The target was CsgE from Anaeromyxobacter, a component of the curli production, assembly and transport machinery. The sequence used may cover only one domain of it.

Target sequence: MGTIYRVSWMARQEDQVQLQVDVVDDTTSEVIVRDWIFVPVTATQADAAAAVSAAAQRAYQLDQERRSAEALFMGLSGSIG

The starting binder was an antibody Fv: VH: EVQLVESGGGLVQPGKSLKLSCEASGFSVSDYNMHWVRQAPGRGLESVAYILGREGRIKYADAVKGRFTVSRDNAKNLLFLQMNILKSEDTAMYYCARIDPEDTYWGQGTMVTVSS VL: DIQMTQSPSSLPASLGDRVTINCQASQDIDYFLNWYQQKPGKAPKLLIYYASELADGVPSRFSGSGSGRDSSFTISSLESEDIGSYYCQQLAYRPFTFGPGTKLEIK

Backbone model:
Amino acid sequence: MGTIYRVSWMARQEDQVQLQVDVVDDTTSEVIVRDWIFVPVTATQADAAAAVSAAAQRAYQLDQERRSAEALFMGLSGSIG
Amino acid sequence: EVQLVESGGGLVQPGKSLKLSCEASGFSVSDYNMHWVRQAPGRGLESVAYILGREGRIKYADAVKGRFTVSRDNAKNLLFLQMNILKSEDTAMYYCARIDPEDTYWGQGTMVTVSS
Amino acid sequence: DIQMTQSPSSLPASLGDRVTINCQASQDIDYFLNWYQQKPGKAPKLLIYYASELADGVPSRFSGSGSGRDSSFTISSLESEDIGSYYCQQLAYRPFTFGPGTKLEIK
């Protein structure tokens, strides 16, 4: 299973740029999770790329953790004594 | 699925305050770019205020800076617009919206009339 | 703020006509532009995003093109349900600004 990330939209706001970061299943082209971050308009390409990569990894990890927790909820059971 | 429902509009006198609410369902307001957009009777659409992404950065249009405040109640999944020092030019239908170019959703609007 | 203009402001047209609405921005907005349809008493409905992409569930007779400062919106064959007002919105610079609207009327 392959996943990629990309910036799909940006909007300027004073001295910052808001970047829309998509984590995408590269087989289906579906967006798995999306987040937004701000970078300074003066950011170097390297700094912006690092911020985007970190945001994508963070968003993907949180999404995977949520899915794992929800799967465990479906398995919950007990007895009323 | 995704729904936005505004409330709290009404008739108010100039200089008074009014608080609008927007109830969201099908998504968490704390996770998205949320907007207040208004439309004066017979006029076009005007962006008023934004609360942006999970970070929750806030922006206002120049016409409302210092008078309007946007906020979120994550537990109740509500977006608010506190409108202070209302003027006749604030008379408009106020829409709550989630606008991420391809994922754009609008509420039905709530009417605010500022008149003596 | 980015100033947006639209032309024409009012557009009377006959069923089956090809109609085109133009939108201009005061500076380069790349392709970050949406088109909306608004019926009287209703909220705007997204038709086109990223200047040319058709939103889900929108009929293929609607299309958009353009980038930079100039964008256009076209209905290839006008139908009676297309009556309403049409707005462009730039999404490149906050505050996001709308064009003044075009009122489309069937004559």

The site lay mostly on strands, with exposed aromatics (target W9, W36 and F38) among glutamines and charged residues. Binder residues are labelled heavy or light and numbered sequentially along each chain, without an antibody numbering scheme. All structures and outcomes here came from computation, and no affinity was measured. Each candidate was built on, and compared with, the best design so far, called the baseline.

## Candidate 1: heavy D103A

Heavy D103, in CDR-H3, formed a salt bridge with target R34. With alanine there, predicted binding was much weaker. The new residue made no steady contact, and heavy D100 also lost its packing against target W36. The carboxylate may have both paired with the arginine and held the loop in place.

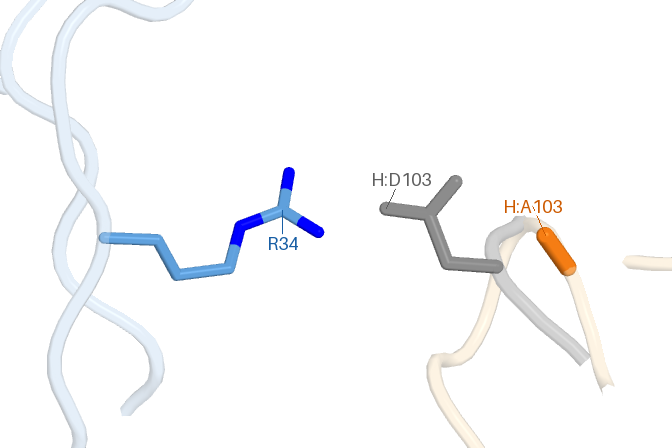
Heavy D103A beside target R34, with the old side chain gray, the new one orange and target residues blue. Here and below, any dashes link polar atoms that lie close in one sampled model; the text counts only contacts that most of the models share.

## Candidate 2: light Y50N/R94K

Light Y50, in CDR-L2, packed against target W9 and hydrogen-bonded to the S8 backbone. Light R94, in CDR-L3, lay against target Q13 and hydrogen-bonded to Q18, while its backbone paired with that of R12. The two replacements were expected to hurt badly. The complex could not be modelled with confidence, so a lost aromatic surface and a lost guanidinium group both remained possible causes.

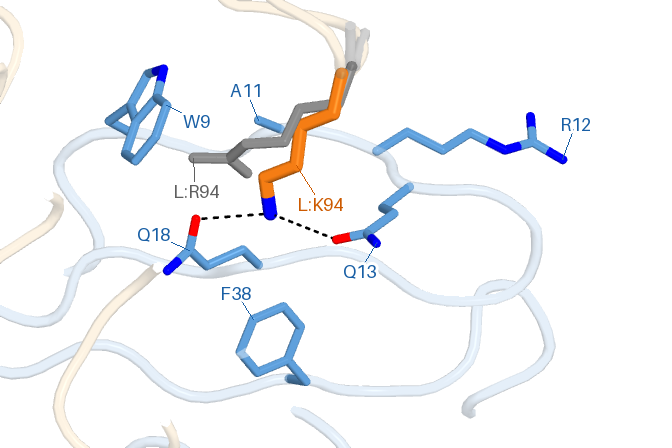
Light R94K with target W9, A11, R12, Q13, Q18 and F38.

## Candidate 3: light R94Q/F96I

This candidate changed light R94, the partner of target R12, Q13 and Q18, along with light F96, which rested on target W9 and A11. Predicted binding was far weaker. Glutamine kept the arginine's contacts and added target A11, but isoleucine made no steady contact. Elsewhere, heavy L52 reached target Q18 and heavy P101 reached Q20, while heavy D103 lost its salt bridge and light Y50 left W9. Poorer packing around the tryptophan was a plausible cause, though neither replacement was tested alone.

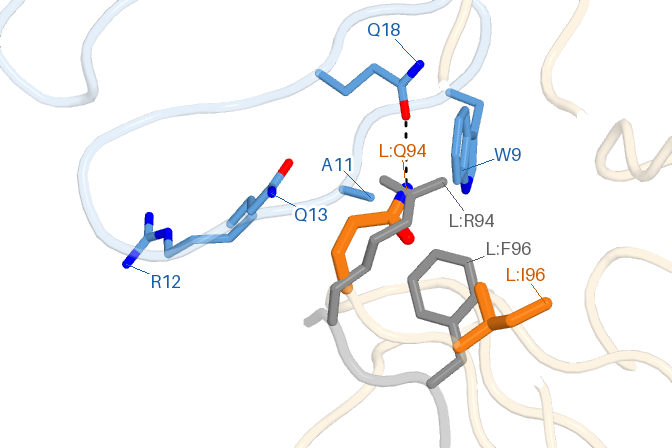
Light R94Q/F96I with target W9, A11, R12, Q13 and Q18.

## Candidate 4: light Y93W/R94D

Light Y93 packed against target R12, next to the contacts of light R94 with R12, Q13 and Q18. The pair was predicted to be very harmful, and no reliable binding arrangement emerged. The larger ring might have fitted poorly, or the short aspartate might have failed to reach the glutamines.

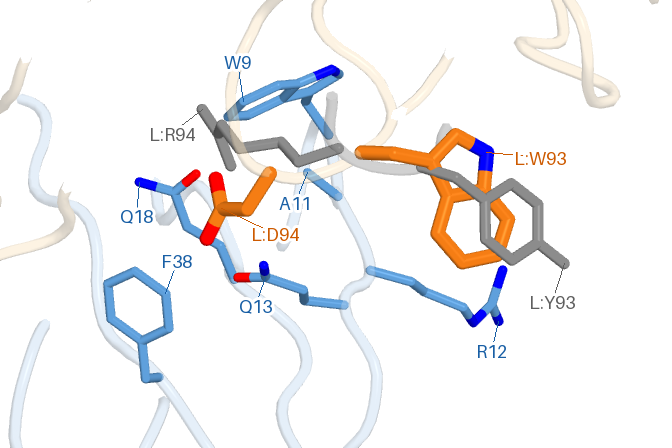
Light Y93W/R94D with target W9, A11, R12, Q13, Q18 and F38.

## Candidate 5: heavy D31I/N33L

In CDR-H1, heavy D31 only grazed target W36, whereas heavy N33 packed against it and hydrogen-bonded to Q18. Making both hydrophobic was expected to hurt severely. The binder's placement became uncertain. Leucine cannot form a side-chain hydrogen bond, which made position 33 the likelier culprit without clearing position 31.

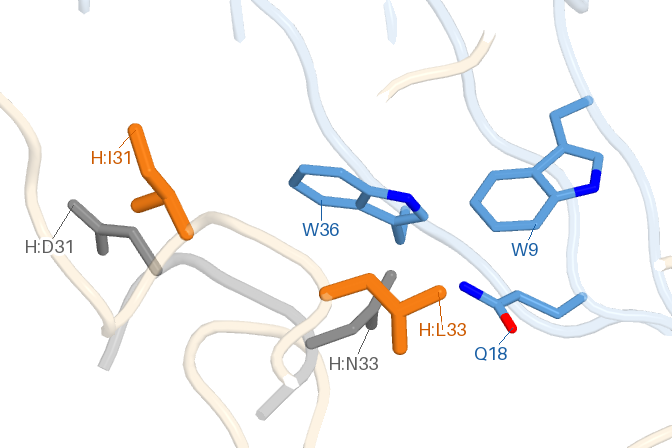
Heavy D31I/N33L near target W9, Q18 and W36.

## Candidate 6: light A92S

Light A92 met target R12 through a hydrogen bond between their backbones. Serine was predicted to be harmless, with no clear gain, and the baseline stayed. It kept that bond and added another to R12, and light D30 formed a salt bridge with the same arginine. Exposed polar contacts often gain little over contacts with water, which may explain the flat result.

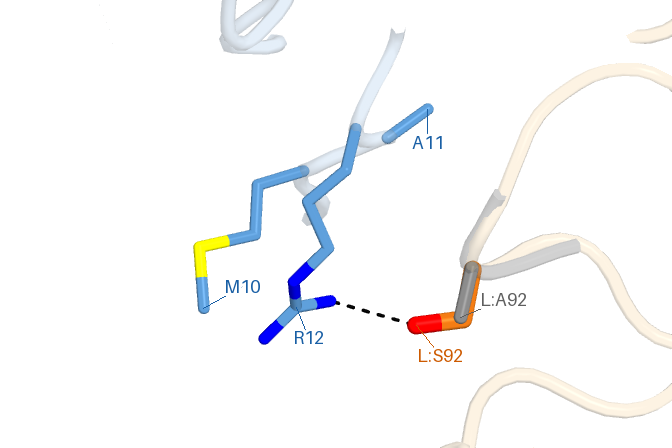
Light A92S beside target M10, A11 and R12.

## Candidate 7: heavy K59Y

Heavy K59, in CDR-H2, lay against target Q13 and formed a salt bridge with E14, a loop residue. Tyrosine left predicted binding much weaker, with no dependable model of the complex. A rigid, neutral ring was probably a poor substitute for a flexible cation facing a glutamate.

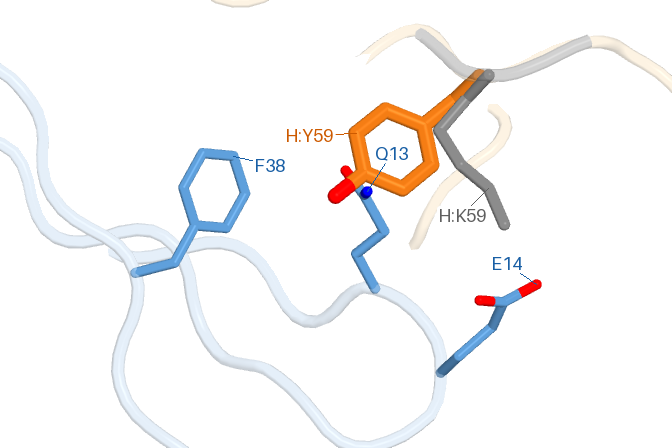
Heavy K59Y, laid onto the earlier design's pose, with target Q13, E14 and F38.

## Candidate 8: light A92S/R94Y

Light A92 and R94 both bonded to the target R12 backbone, and R94 also contacted Q13 and Q18. These replacements were expected to help, and the candidate became the baseline. The backbone bonds survived. Tyrosine kept a hydrogen bond to target Q18 and packed against A11, Q13 and Q18. Because A92S alone had changed little, tyrosine probably supplied the gain, adding a flat packing surface while retaining a polar tip.

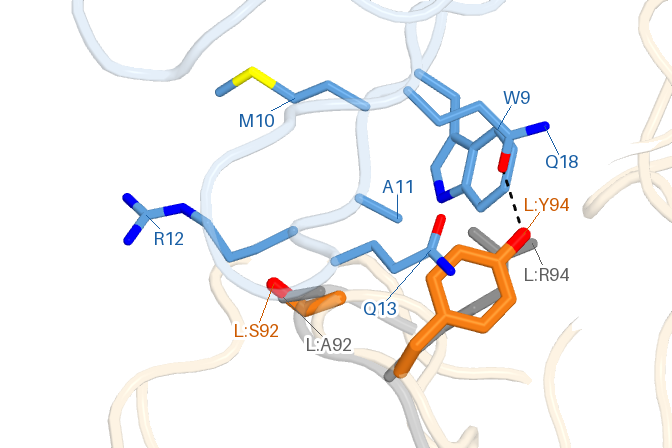
Light A92S/R94Y with target W9, M10, A11, R12, Q13 and Q18.

## Candidate 9: heavy P101I and light S92K

Heavy P101 sat against target W9, and light S92 bonded to the R12 backbone. Predicted binding was weaker than for the new baseline. Both contacts persisted, but light Y50 lost its packing on W9. Removing proline may have loosened CDR-H3, or lysine may have been unwelcome near the target arginine.

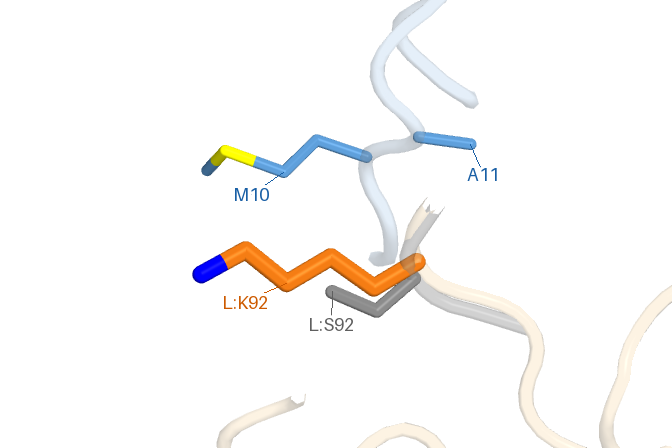
Light S92K beside target M10 and A11.

## Candidate 10: heavy R57H/P101W

Heavy R57 packed against target F38, and heavy P101 against W9. The combination was predicted to be harmful. Histidine and tryptophan kept the same partners, so the contacts did not explain the decline. Proline's rigidity may have mattered, but it was never removed on its own.

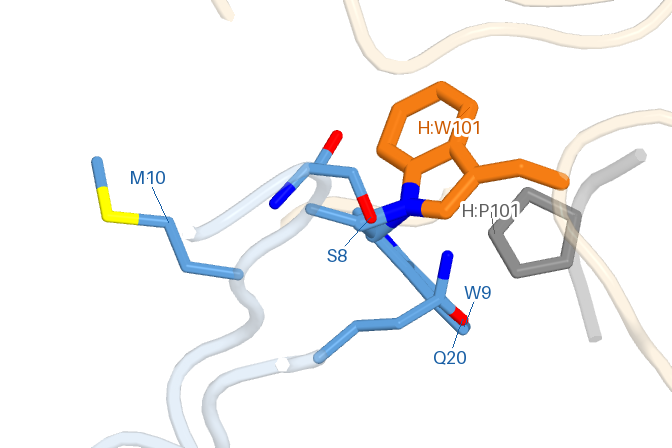
Heavy P101W with target S8, W9, M10 and Q20.

## Candidate 11: heavy N33D and light F32M

Heavy N33 contacted target Q18 and W36, while light F32, in CDR-L1, packed against W9. Together the replacements were expected to hurt greatly, and no trustworthy pose was found. Aspartate has asparagine's shape but adds a charge and cannot donate a hydrogen bond, while methionine lacks phenylalanine's flat face. Either could have been responsible.

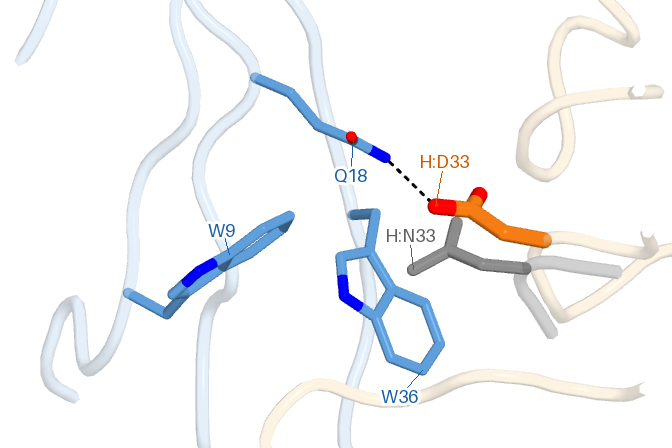
Heavy N33D near target W9, Q18 and W36.

## Candidate 12: light F96M

Light F96 touched target W9 and A11. Methionine left predicted binding about the same and was not adopted. It lost A11 but still packed against W9, which isoleucine had not done in candidate 3. Reaching the tryptophan seemed to matter more than being aromatic.

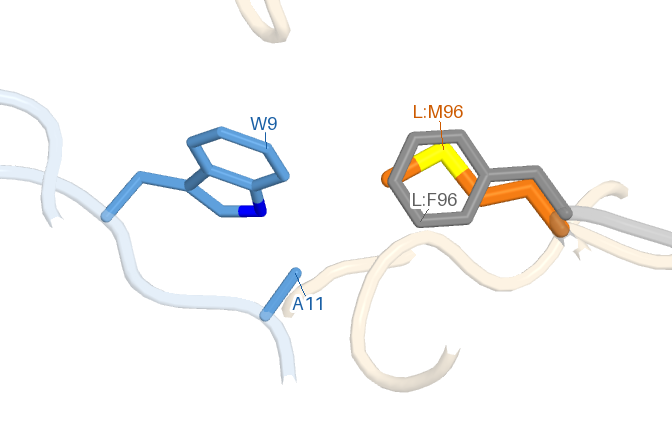
Light F96M beside target W9 and A11.

## Candidate 13: heavy N33E

Heavy N33, the partner of target Q18 and W36, was now changed alone. Glutamate was predicted to be highly harmful. It lost the hydrogen bond and merely brushed target W9 and Q18. Taken with the leucine and aspartate candidates, this suggested that the position needed a small, neutral amide.

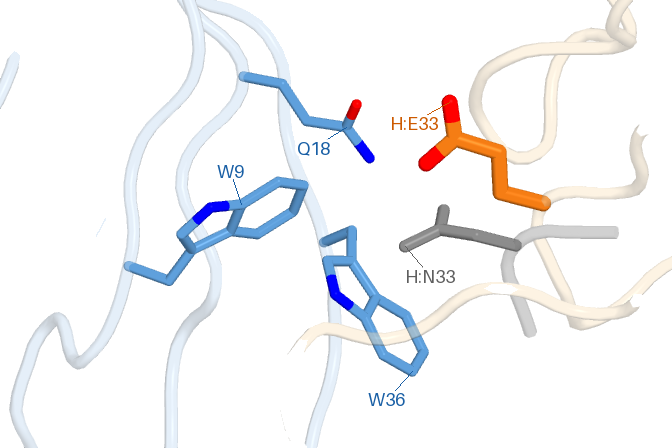
Heavy N33E near target W9, Q18 and W36.

## Candidate 14: heavy R54K

In the baseline, heavy R54 of CDR-H2 packed against target D35, formed a salt bridge with it and hydrogen-bonded to the R34 backbone. With lysine, predicted binding was stronger, and this became the baseline. Only the salt bridge remained at that position, while heavy K59 gained packing against target E14. The contacts did not clearly account for the gain, though a slimmer cation may have let the loop settle better.

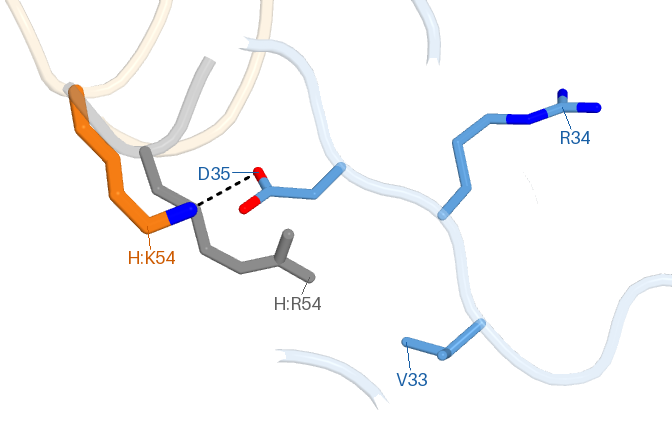
Heavy R54K with target V33, R34 and D35.

## Candidate 15: light D30N

Light D30, in CDR-L1, had no steady contact with the target. Asparagine was predicted to be harmless but no better, so it was not kept. It made no lasting contact either, suggesting that the salt bridge seen in candidate 6 was incidental.

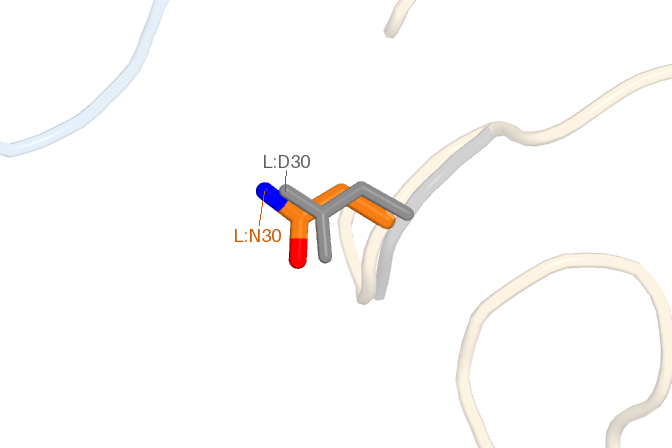
Light D30N, with no target residue close enough to be drawn.

## Candidate 16: light Y31N

Light Y31 likewise lacked a consistent partner on the target. Replacing it was expected neither to help nor to hurt, and the baseline stood. Asparagine also stayed clear of the target, so the ring had probably added little to the interface.

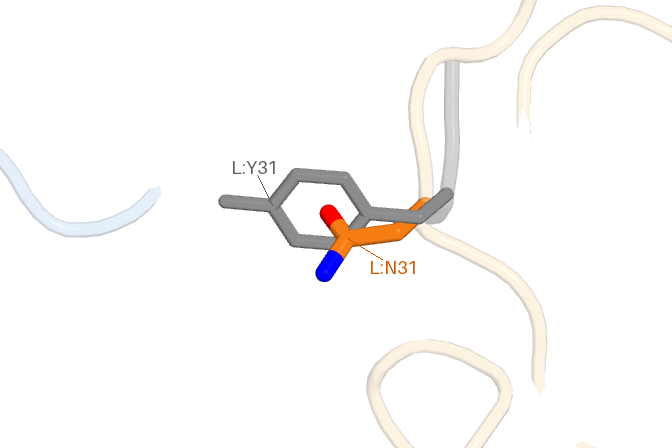
Light Y31N, with no target residue near enough to appear.

## Candidate 17: light Y94W

Light Y94 packed against target A11, Q13 and Q18, and hydrogen-bonded to Q18 and the R12 backbone. Tryptophan made predicted binding far weaker, and the complex lost any well-defined arrangement. Its wider ring may have crowded the site, and it lacked tyrosine's hydroxyl.

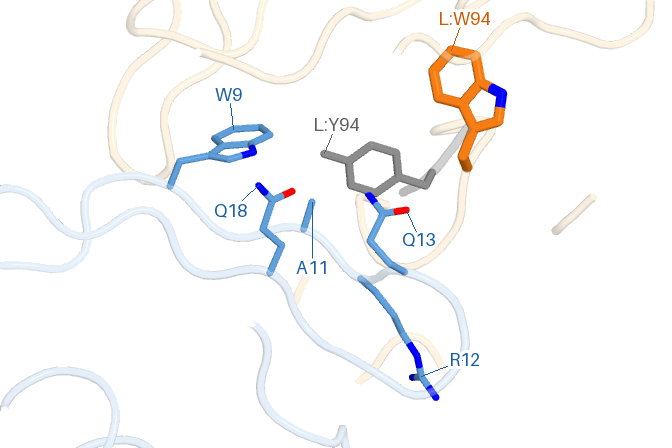
Light Y94W with target W9, A11, R12, Q13 and Q18.

## What the predictions favored

The best design was candidate 14, carrying heavy R54K and light A92S/R94Y. Its predicted binding was stronger than that of the starting Fv, with moderate confidence in the modelled interface.

Final sequences: VH: EVQLVESGGGLVQPGKSLKLSCEASGFSVSDYNMHWVRQAPGRGLESVAYILGKEGRIKYADAVKGRFTVSRDNAKNLLFLQMNILKSEDTAMYYCARIDPEDTYWGQGTMVTVSS VL: DIQMTQSPSSLPASLGDRVTINCQASQDIDYFLNWYQQKPGKAPKLLIYYASELADGVPSRFSGSGSGRDSSFTISSLESEDIGSYYCQQLSYYPFTFGPGTKLEIK

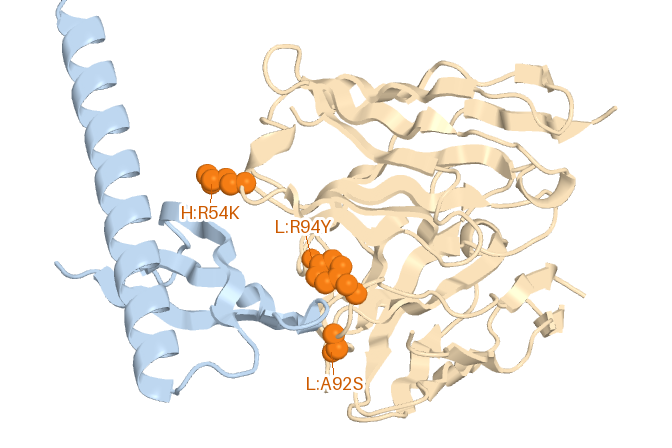
The final complex, with the target pale blue, the binder pale orange and side chains that differ from the start as orange spheres.

The predictions favored hydrophobic packing around target W9, supplied by light F32, light F96 and heavy P101, with methionine tolerated at light 96. CDR-L3 paired with the target R12 backbone, and alanine or serine served at light 92. Target Q18 was best met by asparagine at heavy 33 and tyrosine at light 94, which also covered A11 and Q13.

The favored charges were complementary, with lysines at heavy 54 and 59 facing target D35 and E14, and an acidic CDR-H3 facing R34. Heavy E102 made that salt bridge in the final model, but the starting design had tolerated the loss of heavy D103 poorly. Light 30 and 31 had little influence.

The predictions argued against removing the charge at heavy 59 or 103, putting an acid at heavy 33, or enlarging light 94 to tryptophan. Less certainly, since those changes came in pairs, they also discouraged replacing heavy P101 or removing the rings at light 32 and 50.